# Tuning a minibinder against a Lentzea MarR family protein

The target is a MarR family protein from Lentzea, or possibly one domain of it.

Target sequence: MQPRSFAGSPDAQVVTGERGARTTPERLAVVLRRYREAMKDALEAQDYRPIPPTAYWFTIELARQAGTVGDLARRLEMTKQAASRLADQLAALGYCDRERSETNRRQVLLSATAEGQGAAMVLLAAIQKVDASMLASLDKDQREAFHQALGQMLG

Starting minibinder: SNMTAQELIELAEAYFREYQETGDPELLEQLVQIYPRLLAKAKESGDPADIRILERATGIAQEIFNM

Predicted complex (target, then binder):
């Protein structure tokens, strides 16, 4: 029979459940915050106008491939209303151009301006720096398994 | 530095080739530093040669975004 003792009460408080009870989305929120902070700092260091953090992914995707509001909304898994609002914000910053399609007059085509391309490159570089530092503790097999698992989850 | 647009784009192309081979984020950072200088030169001069050079830099960016 094991005696019950509270002589090590501080040690008992280090017991199960207090250190690692974070859920997956709570851990991912911390990871995302590190990316967002690096992107914000990189834009400031390069004297780009501040981009709202909700618009970072739209900025990168717009530079990657022009398209309609509907195209960007589908690629980023958001509503057309949200994508239109983000496009308005980027246009006001000088990062997004809008052109009415000659083949379909109801269709508005969005593209990155030259300044928007530069801002998107700054954001991408910040992401890669976080990747290099944050994933440095993972070996090559762990990195590959991580990316493969993400791909399967998003399918 | 007082590098010309031609000198800047040649440097960017060299960094890009090495970046394609290594994936080193410091090379991408160098490209981030060069791009606004090329943009400024194209805007200041209005010279068709500088504009074409900026288009080459935009092409590099497009390749990077699609890597």
């Amino acid at each position: 029979m094991q005696p019950r003792s509270f002589a090590g009460s501080p040690d008992a408080q280090v017991v199960t459940g207090e250190r690692g009870a974070r859920t997956t989305p709570e851990r991912l929120a911390v990871v995302l915050r590190r990316y967002r902070e690096a992107m914000k700092d990189a834009l400031e260091a390069q004297d780009y106008r501040p981009i709202p953090p909700t618009a970072y992914w739209f900025t990168i995707e717009l530079a990657r491939q022009a398209g309609t509001v509907g195209d960007l909304a589908r690629r980023l898994e958001m509503t057309k209303q949200a994508a239109s609002r983000l496009a308005d914000q980027l246009a006001a910053l000088g990062y997004c151009d809008r052109e009415r399609s000659e083949t379909n007059r109801r269709q508005v085509l969005l593209s990155a301006t030259a300044e928007g391309q530069g801002a998107a490159m700054v954001l991408l570089a910040a992401i890669q720096k976080v990747d290099a530092s944050m994933l440095a503790s993972l070996d090559k097999d762990q990195r590959e398994a991580f990316h493969q698992a993400l791909g399967q989850m998003l399918g | 530095s007082n590098m010309t647009a031609q000198e800047l784009i040649e440097l960017a192309e060299a960094y890009f080739r090495e970046y394609q081979e290594t994936g080193d984020p410091e090379l991408l950072e160098q490209l981030v530093q060069i791009y606004p200088r090329l943009l400024a030169k194209a805007k200041e001069s209005g010279d068709p040669a500088d504009i074409r050079i900026l288009e080459r830099a935009t092409g590099i960016a497009q390749e990077i975004f699609n890597m």

All structures and binding effects described here are computed, not measured.

## 1. P25Q and E29L

Both swaps fall in the binder's second helix, where P25 rests against target Q128 and E29 against target K129. This variant is predicted to be a much weaker binder than the starting design, which remains the working design.

Q25 still meets Q128, but L29 leaves K129 and only grazes target A125. Binder L28 also loses its contacts with target L124 and Q128. Removing an acid beside a lysine may be costly, as may disturbing L28, but the two swaps cannot be judged separately.

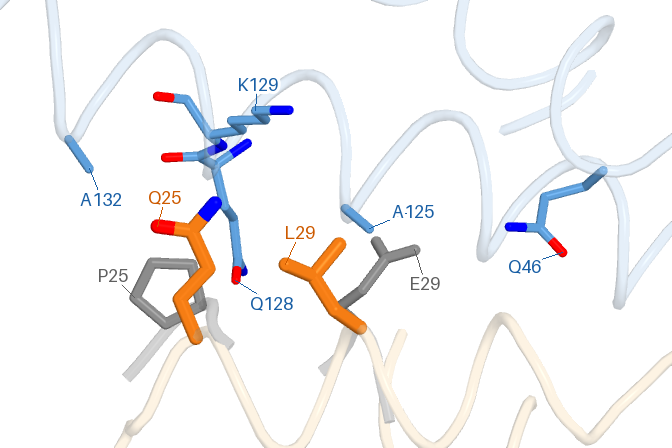
P25Q and E29L near target Q46, A125, Q128, K129 and A132, with old side chains in gray, new ones in orange and target residues in blue. These views use one predicted model apiece and draw its polar contacts as dashes; the text follows the consensus of the predictions, so the two can differ.

## 2. E26Q and Y35D

In helix 2, binder E26 has no lasting contact with the target. Binder Y35 hydrogen-bonds to the backbone of target A114 and lies against A114, G118 and M121. With E26Q and Y35D, predicted binding weakens sharply, and neither is kept.

Q26 stays clear of the target, while D35 merely brushes target Y48, G118 and M121. Y35D is the likelier cause: a short, charged side chain can neither cover this nonpolar patch nor reproduce the tyrosine's reach.

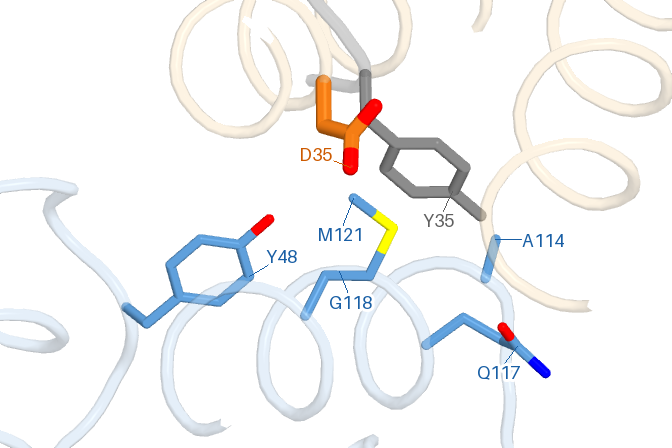
Y35D with target Y48, A114, Q117, G118 and M121.

## 3. F65W

Binder F65, in helix 3, sits against target A63, R64, A120, M121 and L124, and its backbone hydrogen-bonds to R64. With F65W, computed binding comes out about equal to that of the working design, so phenylalanine stays.

The larger ring reaches target I60 but gives up M121 and the hydrogen bond. Binder L31 and I64 pick up M121 instead. The site seems to accommodate extra bulk, with gains and losses roughly cancelling.

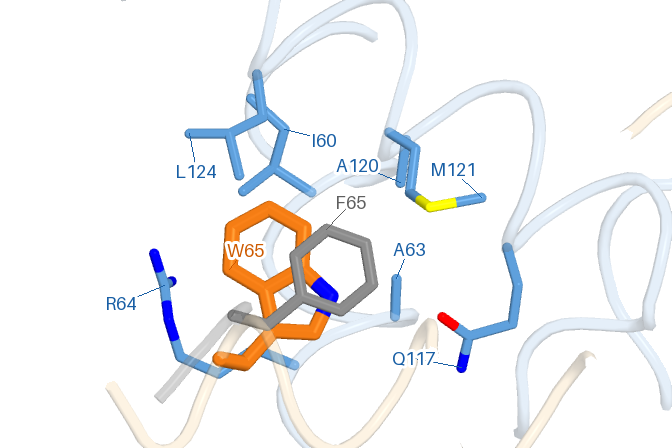
F65W among target I60, A63, R64, Q117, A120, M121 and L124.

## 4. F65L

The same phenylalanine, nestled between the target's A63–R64 and A120–L124 stretches, now becomes leucine. Predicted affinity following F65L turns out higher, and this variant becomes the working design.

L65 keeps target A63, A120 and L124 and the backbone hydrogen bond, though it no longer packs against R64 or M121. Binder N66 now leans on R64, and binder Q62 on target Q117. A smaller nonpolar side chain may let this end of helix 3 settle more comfortably.

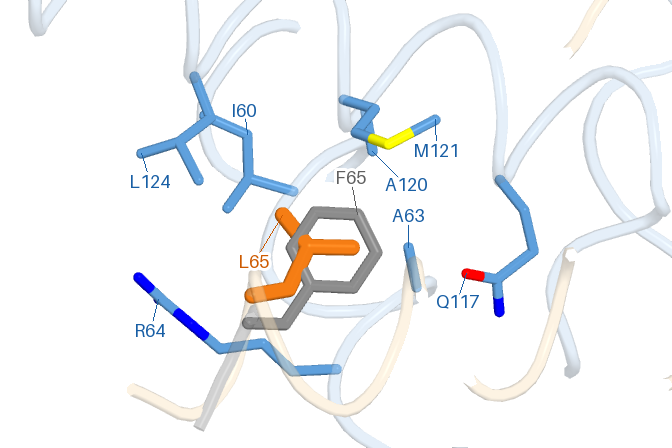
F65L among target I60, A63, R64, Q117, A120, M121 and L124.

## 5. Y19E and L65R

Binder Y19, in helix 1, hydrogen-bonds to target Q128, while binder L65 occupies the site formed by target A63, A120 and L124. The Y19E and L65R variant is modelled as a far weaker binder than the working design and is dropped.

No reliable bound arrangement emerges, so the new contacts are unknown. Arginine would bring positive charge to a nonpolar site beside target R64, and glutamate is shorter than tyrosine. Either could be responsible.

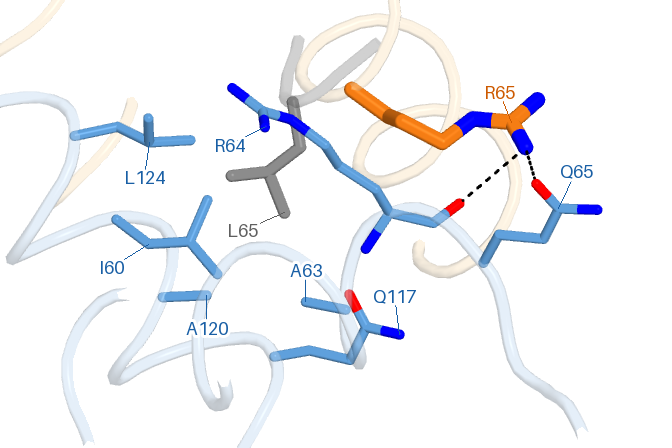
L65R with target I60, A63, R64, Q65, Q117, A120 and L124.

## 6. Y19A and L39F

This variant changes binder Y19, the hydrogen-bond partner of target Q128, and binder L39, which touches target E115 from helix 2. With these swaps, binding is expected to weaken greatly, and both are discarded.

A19 makes no steady contact. F39 lies against target A114 and G118, while binder Y35 loses both its hydrogen bond and its packing with A114. The new ring may crowd Y35, although the missing Q128 bond could matter as much.

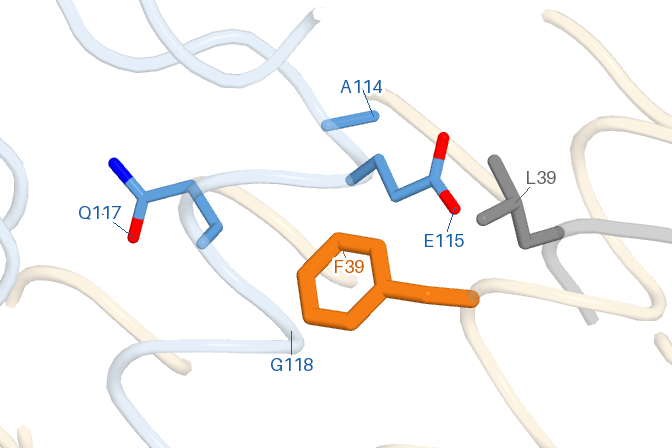
L39F beside target A114, E115, Q117 and G118.

## 7. P25I and L65E

In the working design, binder P25 only skims target Q128 and A132, and binder L65 contacts target A63, R64, A120 and L124. With P25I and L65E, predicted binding comes out much weaker than for the working design, which stands.

The binder shifts on the target. I25 meets target K129, and E65 forms a salt bridge with R64 and keeps L124, but leaves A63 and A120. Binder Y35 loses target A114, and binder L28 loses L124. The salt bridge apparently cannot make up for the lost packing, though either swap may drive the shift.

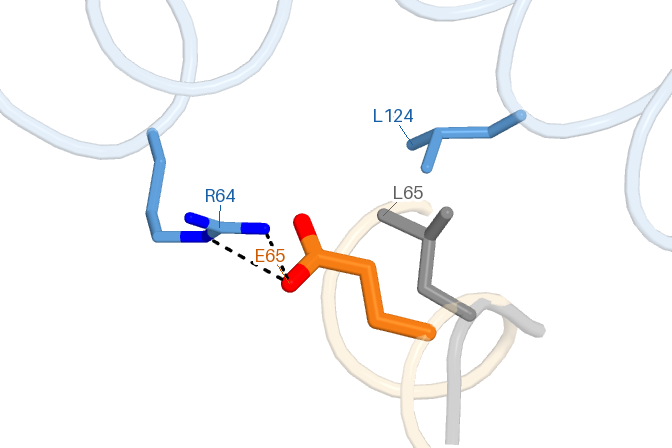
L65E with target R64 and L124, the old binder laid onto the new pose.

## 8. A12I and Q62N

Binder A12, in helix 1, has no steady target contact, and binder Q62, in helix 3, rests on target Q117. Computed affinity following A12I and Q62N turns out higher. Both join F65L in the working design.

N62 hydrogen-bonds to the backbone of target A63 and R64, and its own backbone bonds to Q117. Binder L54 also gains contact with target A114. The shorter amide seems well placed to link the two target segments. I12 stays off the interface but could help the binder's own packing, so the gain belongs to the pair.

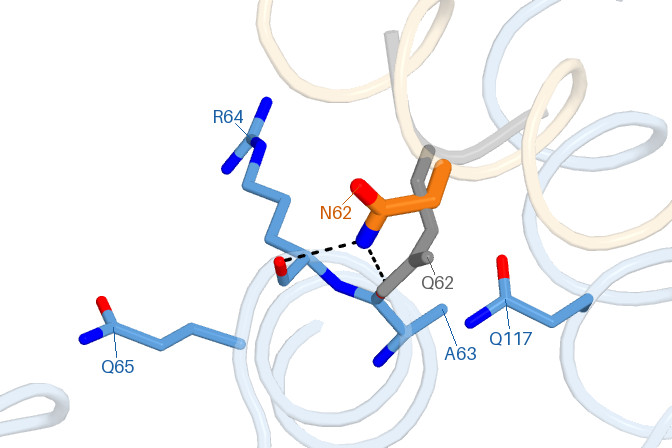
Q62N with target A63, R64, Q65 and Q117.

## 9. Y19H and P25A

Both binder positions lie near target Q128, which Y19 hydrogen-bonds to and P25 barely reaches. This variant is predicted to bind far more weakly than the working design and is set aside.

H19 finds no lasting partner, A25 remains marginal, and binder L28 loses Q128. Histidine can form hydrogen bonds but is probably too short here. Three replacements of Y19 have now accompanied large predicted losses, which suggests the tyrosine matters, although each came with a second swap.

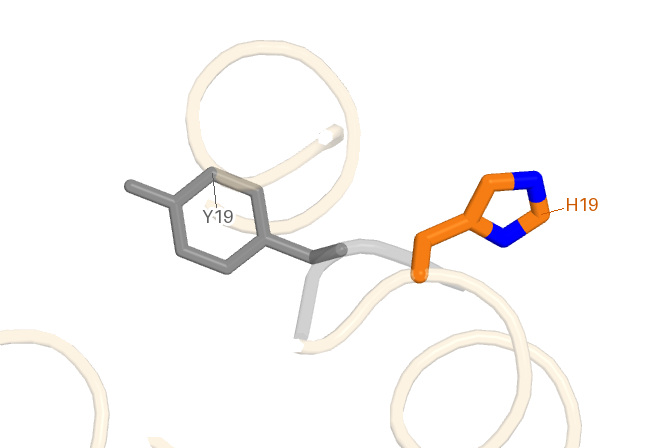
Y19H, with the old binder laid onto the new pose and no target residue close enough to draw.

## 10. P36A and T58V

Binder P36, in helix 2, lightly touches target Q46 and Y48, and binder T58, in helix 3, sits on target A114. With P36A and T58V, predicted binding holds steady, and the working design is unchanged.

A36 still brushes Q46. V58 keeps A114 and adds target Q117, while binder N62 loses its backbone bond to Q117. Valine resembles threonine in shape, so position 58 may need that shape more than a hydroxyl.

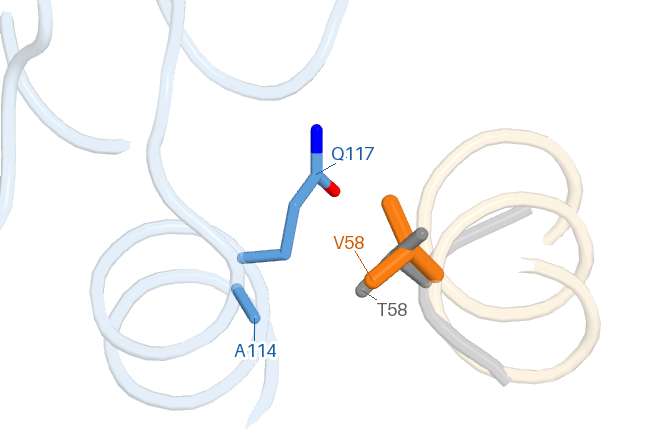
T58V beside target A114 and Q117.

## 11. L28A

From helix 2, binder L28 spans target M121, L124, A125 and Q128. With L28A, modelled binding comes out far weaker than for the working design, so leucine is retained.

A28 makes only a glancing contact with Q128. Because this swap is made alone, the lesson is unusually clear: the leucine's nonpolar bulk appears to be an anchor on this target helix, and a methyl group cannot replace it.

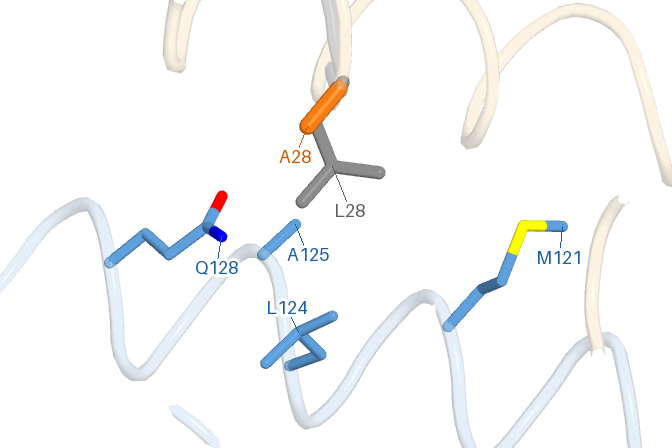
L28A facing target M121, L124, A125 and Q128.

## 12. L65M

Binder L65 packs against target A63, A120 and L124 and bonds through its backbone to R64. Predicted affinity following L65M turns out essentially unchanged, and leucine stays.

Methionine keeps these interactions and adds packing on target I60, R64 and M121. Touching more residues need not raise predicted affinity. Ordering a flexible side chain has a cost, which may offset the wider reach.

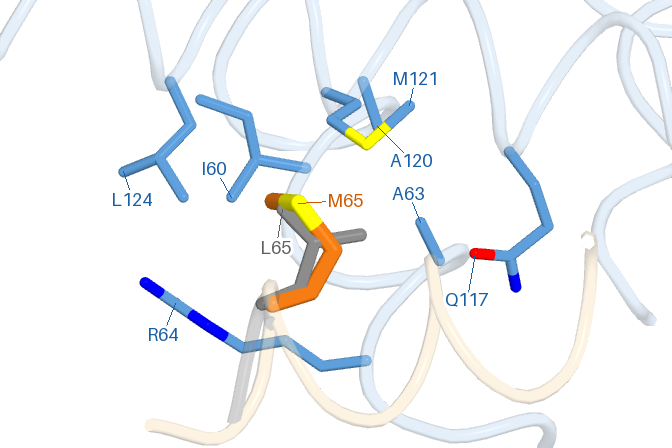
L65M among target I60, A63, R64, Q117, A120, M121 and L124.

## 13. L31M

Binder L31, in helix 2, just grazes target M121. The L31M variant is computed to be no different from the working design in binding and is not carried forward.

M31 grazes the same residue. Elsewhere, binder L28 loses target Q128 as binder P25 gains it. Exchanging similar nonpolar residues probably matters little at such a slight contact.

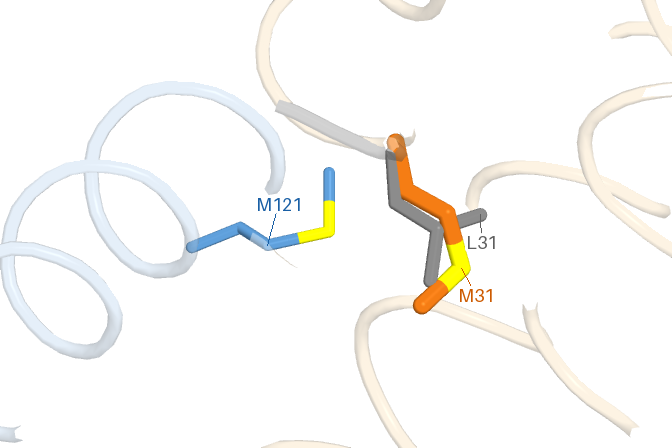
L31M beside target M121.

## 14. V32H

Binder V32, in helix 2, fits against target Q46, M121 and V122. With V32H, predicted binding weakens severely, and the swap is rejected.

The complex has no dependable pose, so no new contacts can be described. A plausible explanation is that histidine's polar ring is too large for a space that suits valine.

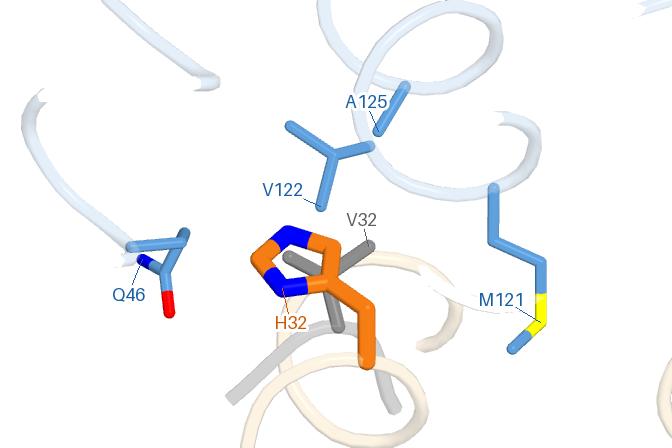
V32H with target Q46, M121, V122 and A125.

## 15. V32E

The same valine, lying against target Q46, M121 and V122, now becomes glutamate. With V32E, binding is expected to come out much weaker than for the working design, which keeps valine.

E32 touches all three residues and adds target A125, so the contacts alone do not explain the loss. The likely cost is stripping water from a charged group that finds no salt-bridge partner.

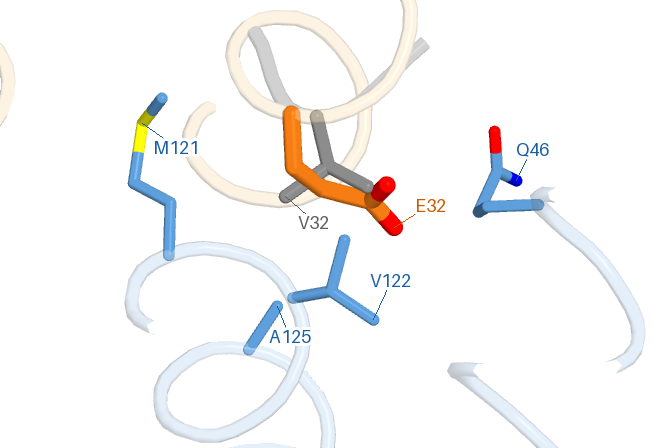
V32E with target Q46, M121, V122 and A125.

## 16. Y35S and P36N

Binder Y35 bonds to the backbone of target A114 and covers A114, G118 and M121, while its neighbour P36 skims target Q46 and Y48. Modelled affinity following Y35S and P36N turns out far lower, and neither swap is adopted.

S35 retains only M121. N36 hydrogen-bonds to Y48 and the G118 backbone, but binder L54 loses A114 and binder N62 loses its bond to target Q117. As with Y35D, losing the ring is the probable problem, and the new hydrogen bonds do not appear to compensate.

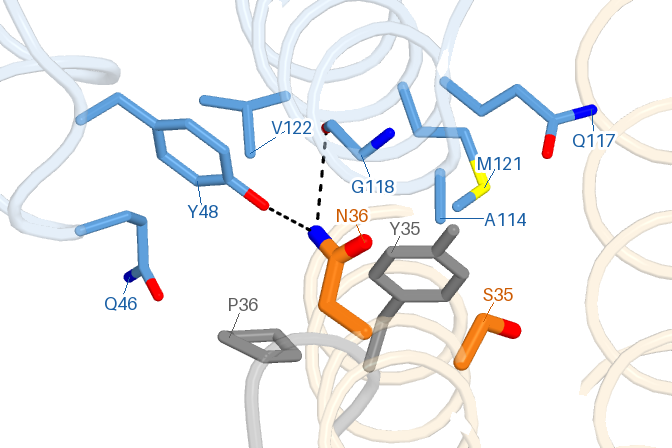
Y35S and P36N with target Q46, Y48, A114, Q117, G118, M121 and V122.

## 17. V32T and Q33Y

Binder V32 contacts target Q46, M121 and V122, and binder Q33 barely reaches Q46. This variant is predicted to bind about as well as the working design, which remains in place.

T32 keeps M121 and V122 and hydrogen-bonds to Q46, while Y33 lies against Q46. Threonine probably fits because it shares valine's compact, branched shape and its hydroxyl has a partner, though Y33 could be masking a loss.

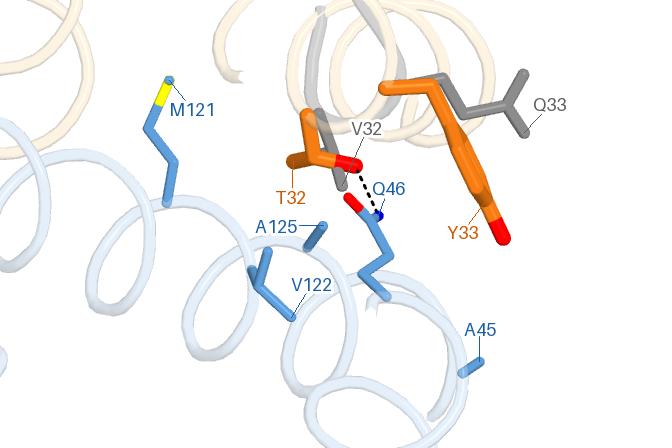
V32T and Q33Y with target A45, Q46, M121, V122 and A125.

## 18. V32F

Here phenylalanine replaces binder V32 at its site against target Q46, M121 and V122. With V32F, computed binding weakens greatly, so valine stays.

F32 leaves Q46 and V122 and lies on target M121, L124 and A125, the surface used by binder L28. L28 loses M121 and target Q128, and binder Y35 loses its hydrogen bond to target A114. The ring is nonpolar but seemingly too bulky, disrupting the anchors on either side.

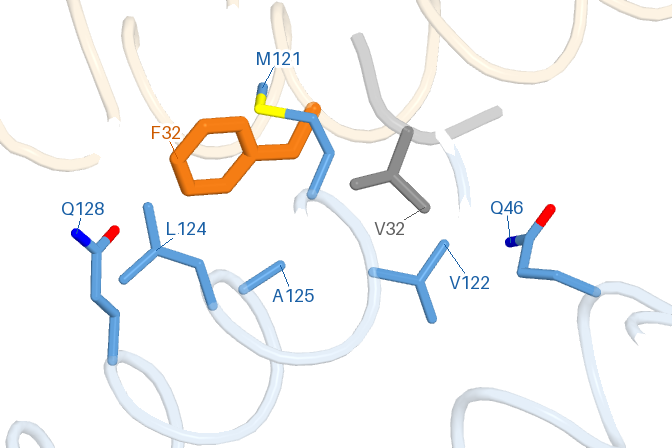
V32F with target Q46, M121, V122, L124, A125 and Q128.

## What this target wants from a binder

The best design is the variant from trial 8, carrying A12I, Q62N and F65L. It is predicted to bind far more strongly than the starting design, with a confidently modelled interface.

Final minibinder: SNMTAQELIELIEAYFREYQETGDPELLEQLVQIYPRLLAKAKESGDPADIRILERATGIANEILNM

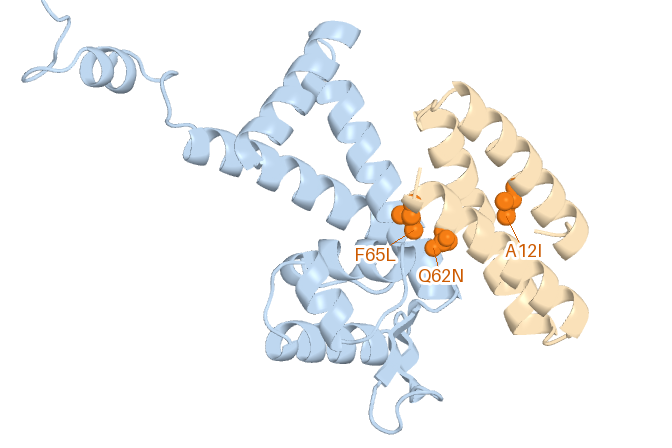
The whole final complex, with the target in pale blue, the binder in pale orange and side chains that differ from the start as orange spheres.

The predictions favor a row of well-fitted side chains from binder helix 2 along the target helix running from A114 to K129. Position 28 needs nonpolar bulk, such as leucine, over target M121, L124 and A125. Position 32 needs a small branched residue against target Q46, M121 and V122: valine, or perhaps threonine. Tyrosine appears to suit position 35, where it covers target G118 and bonds to the A114 backbone, and position 19, where it reaches target Q128. Both tyrosines were only ever replaced alongside other swaps.

On binder helix 3, the predictions favor leucine or methionine over an aromatic ring at position 65, against target A63, A120 and L124. They also favor asparagine at 62, bonding to the backbone of target A63 and R64, at least when paired with I12. Binder positions 31, 36 and 58 tolerate the mild changes tried.

The predictions argue against rings or charge at binder position 32, against shrinking L28, and probably against charge at 65 or shorter side chains at 19 and 35. A new hydrogen bond or salt bridge is unlikely to help if it comes at the expense of these anchors.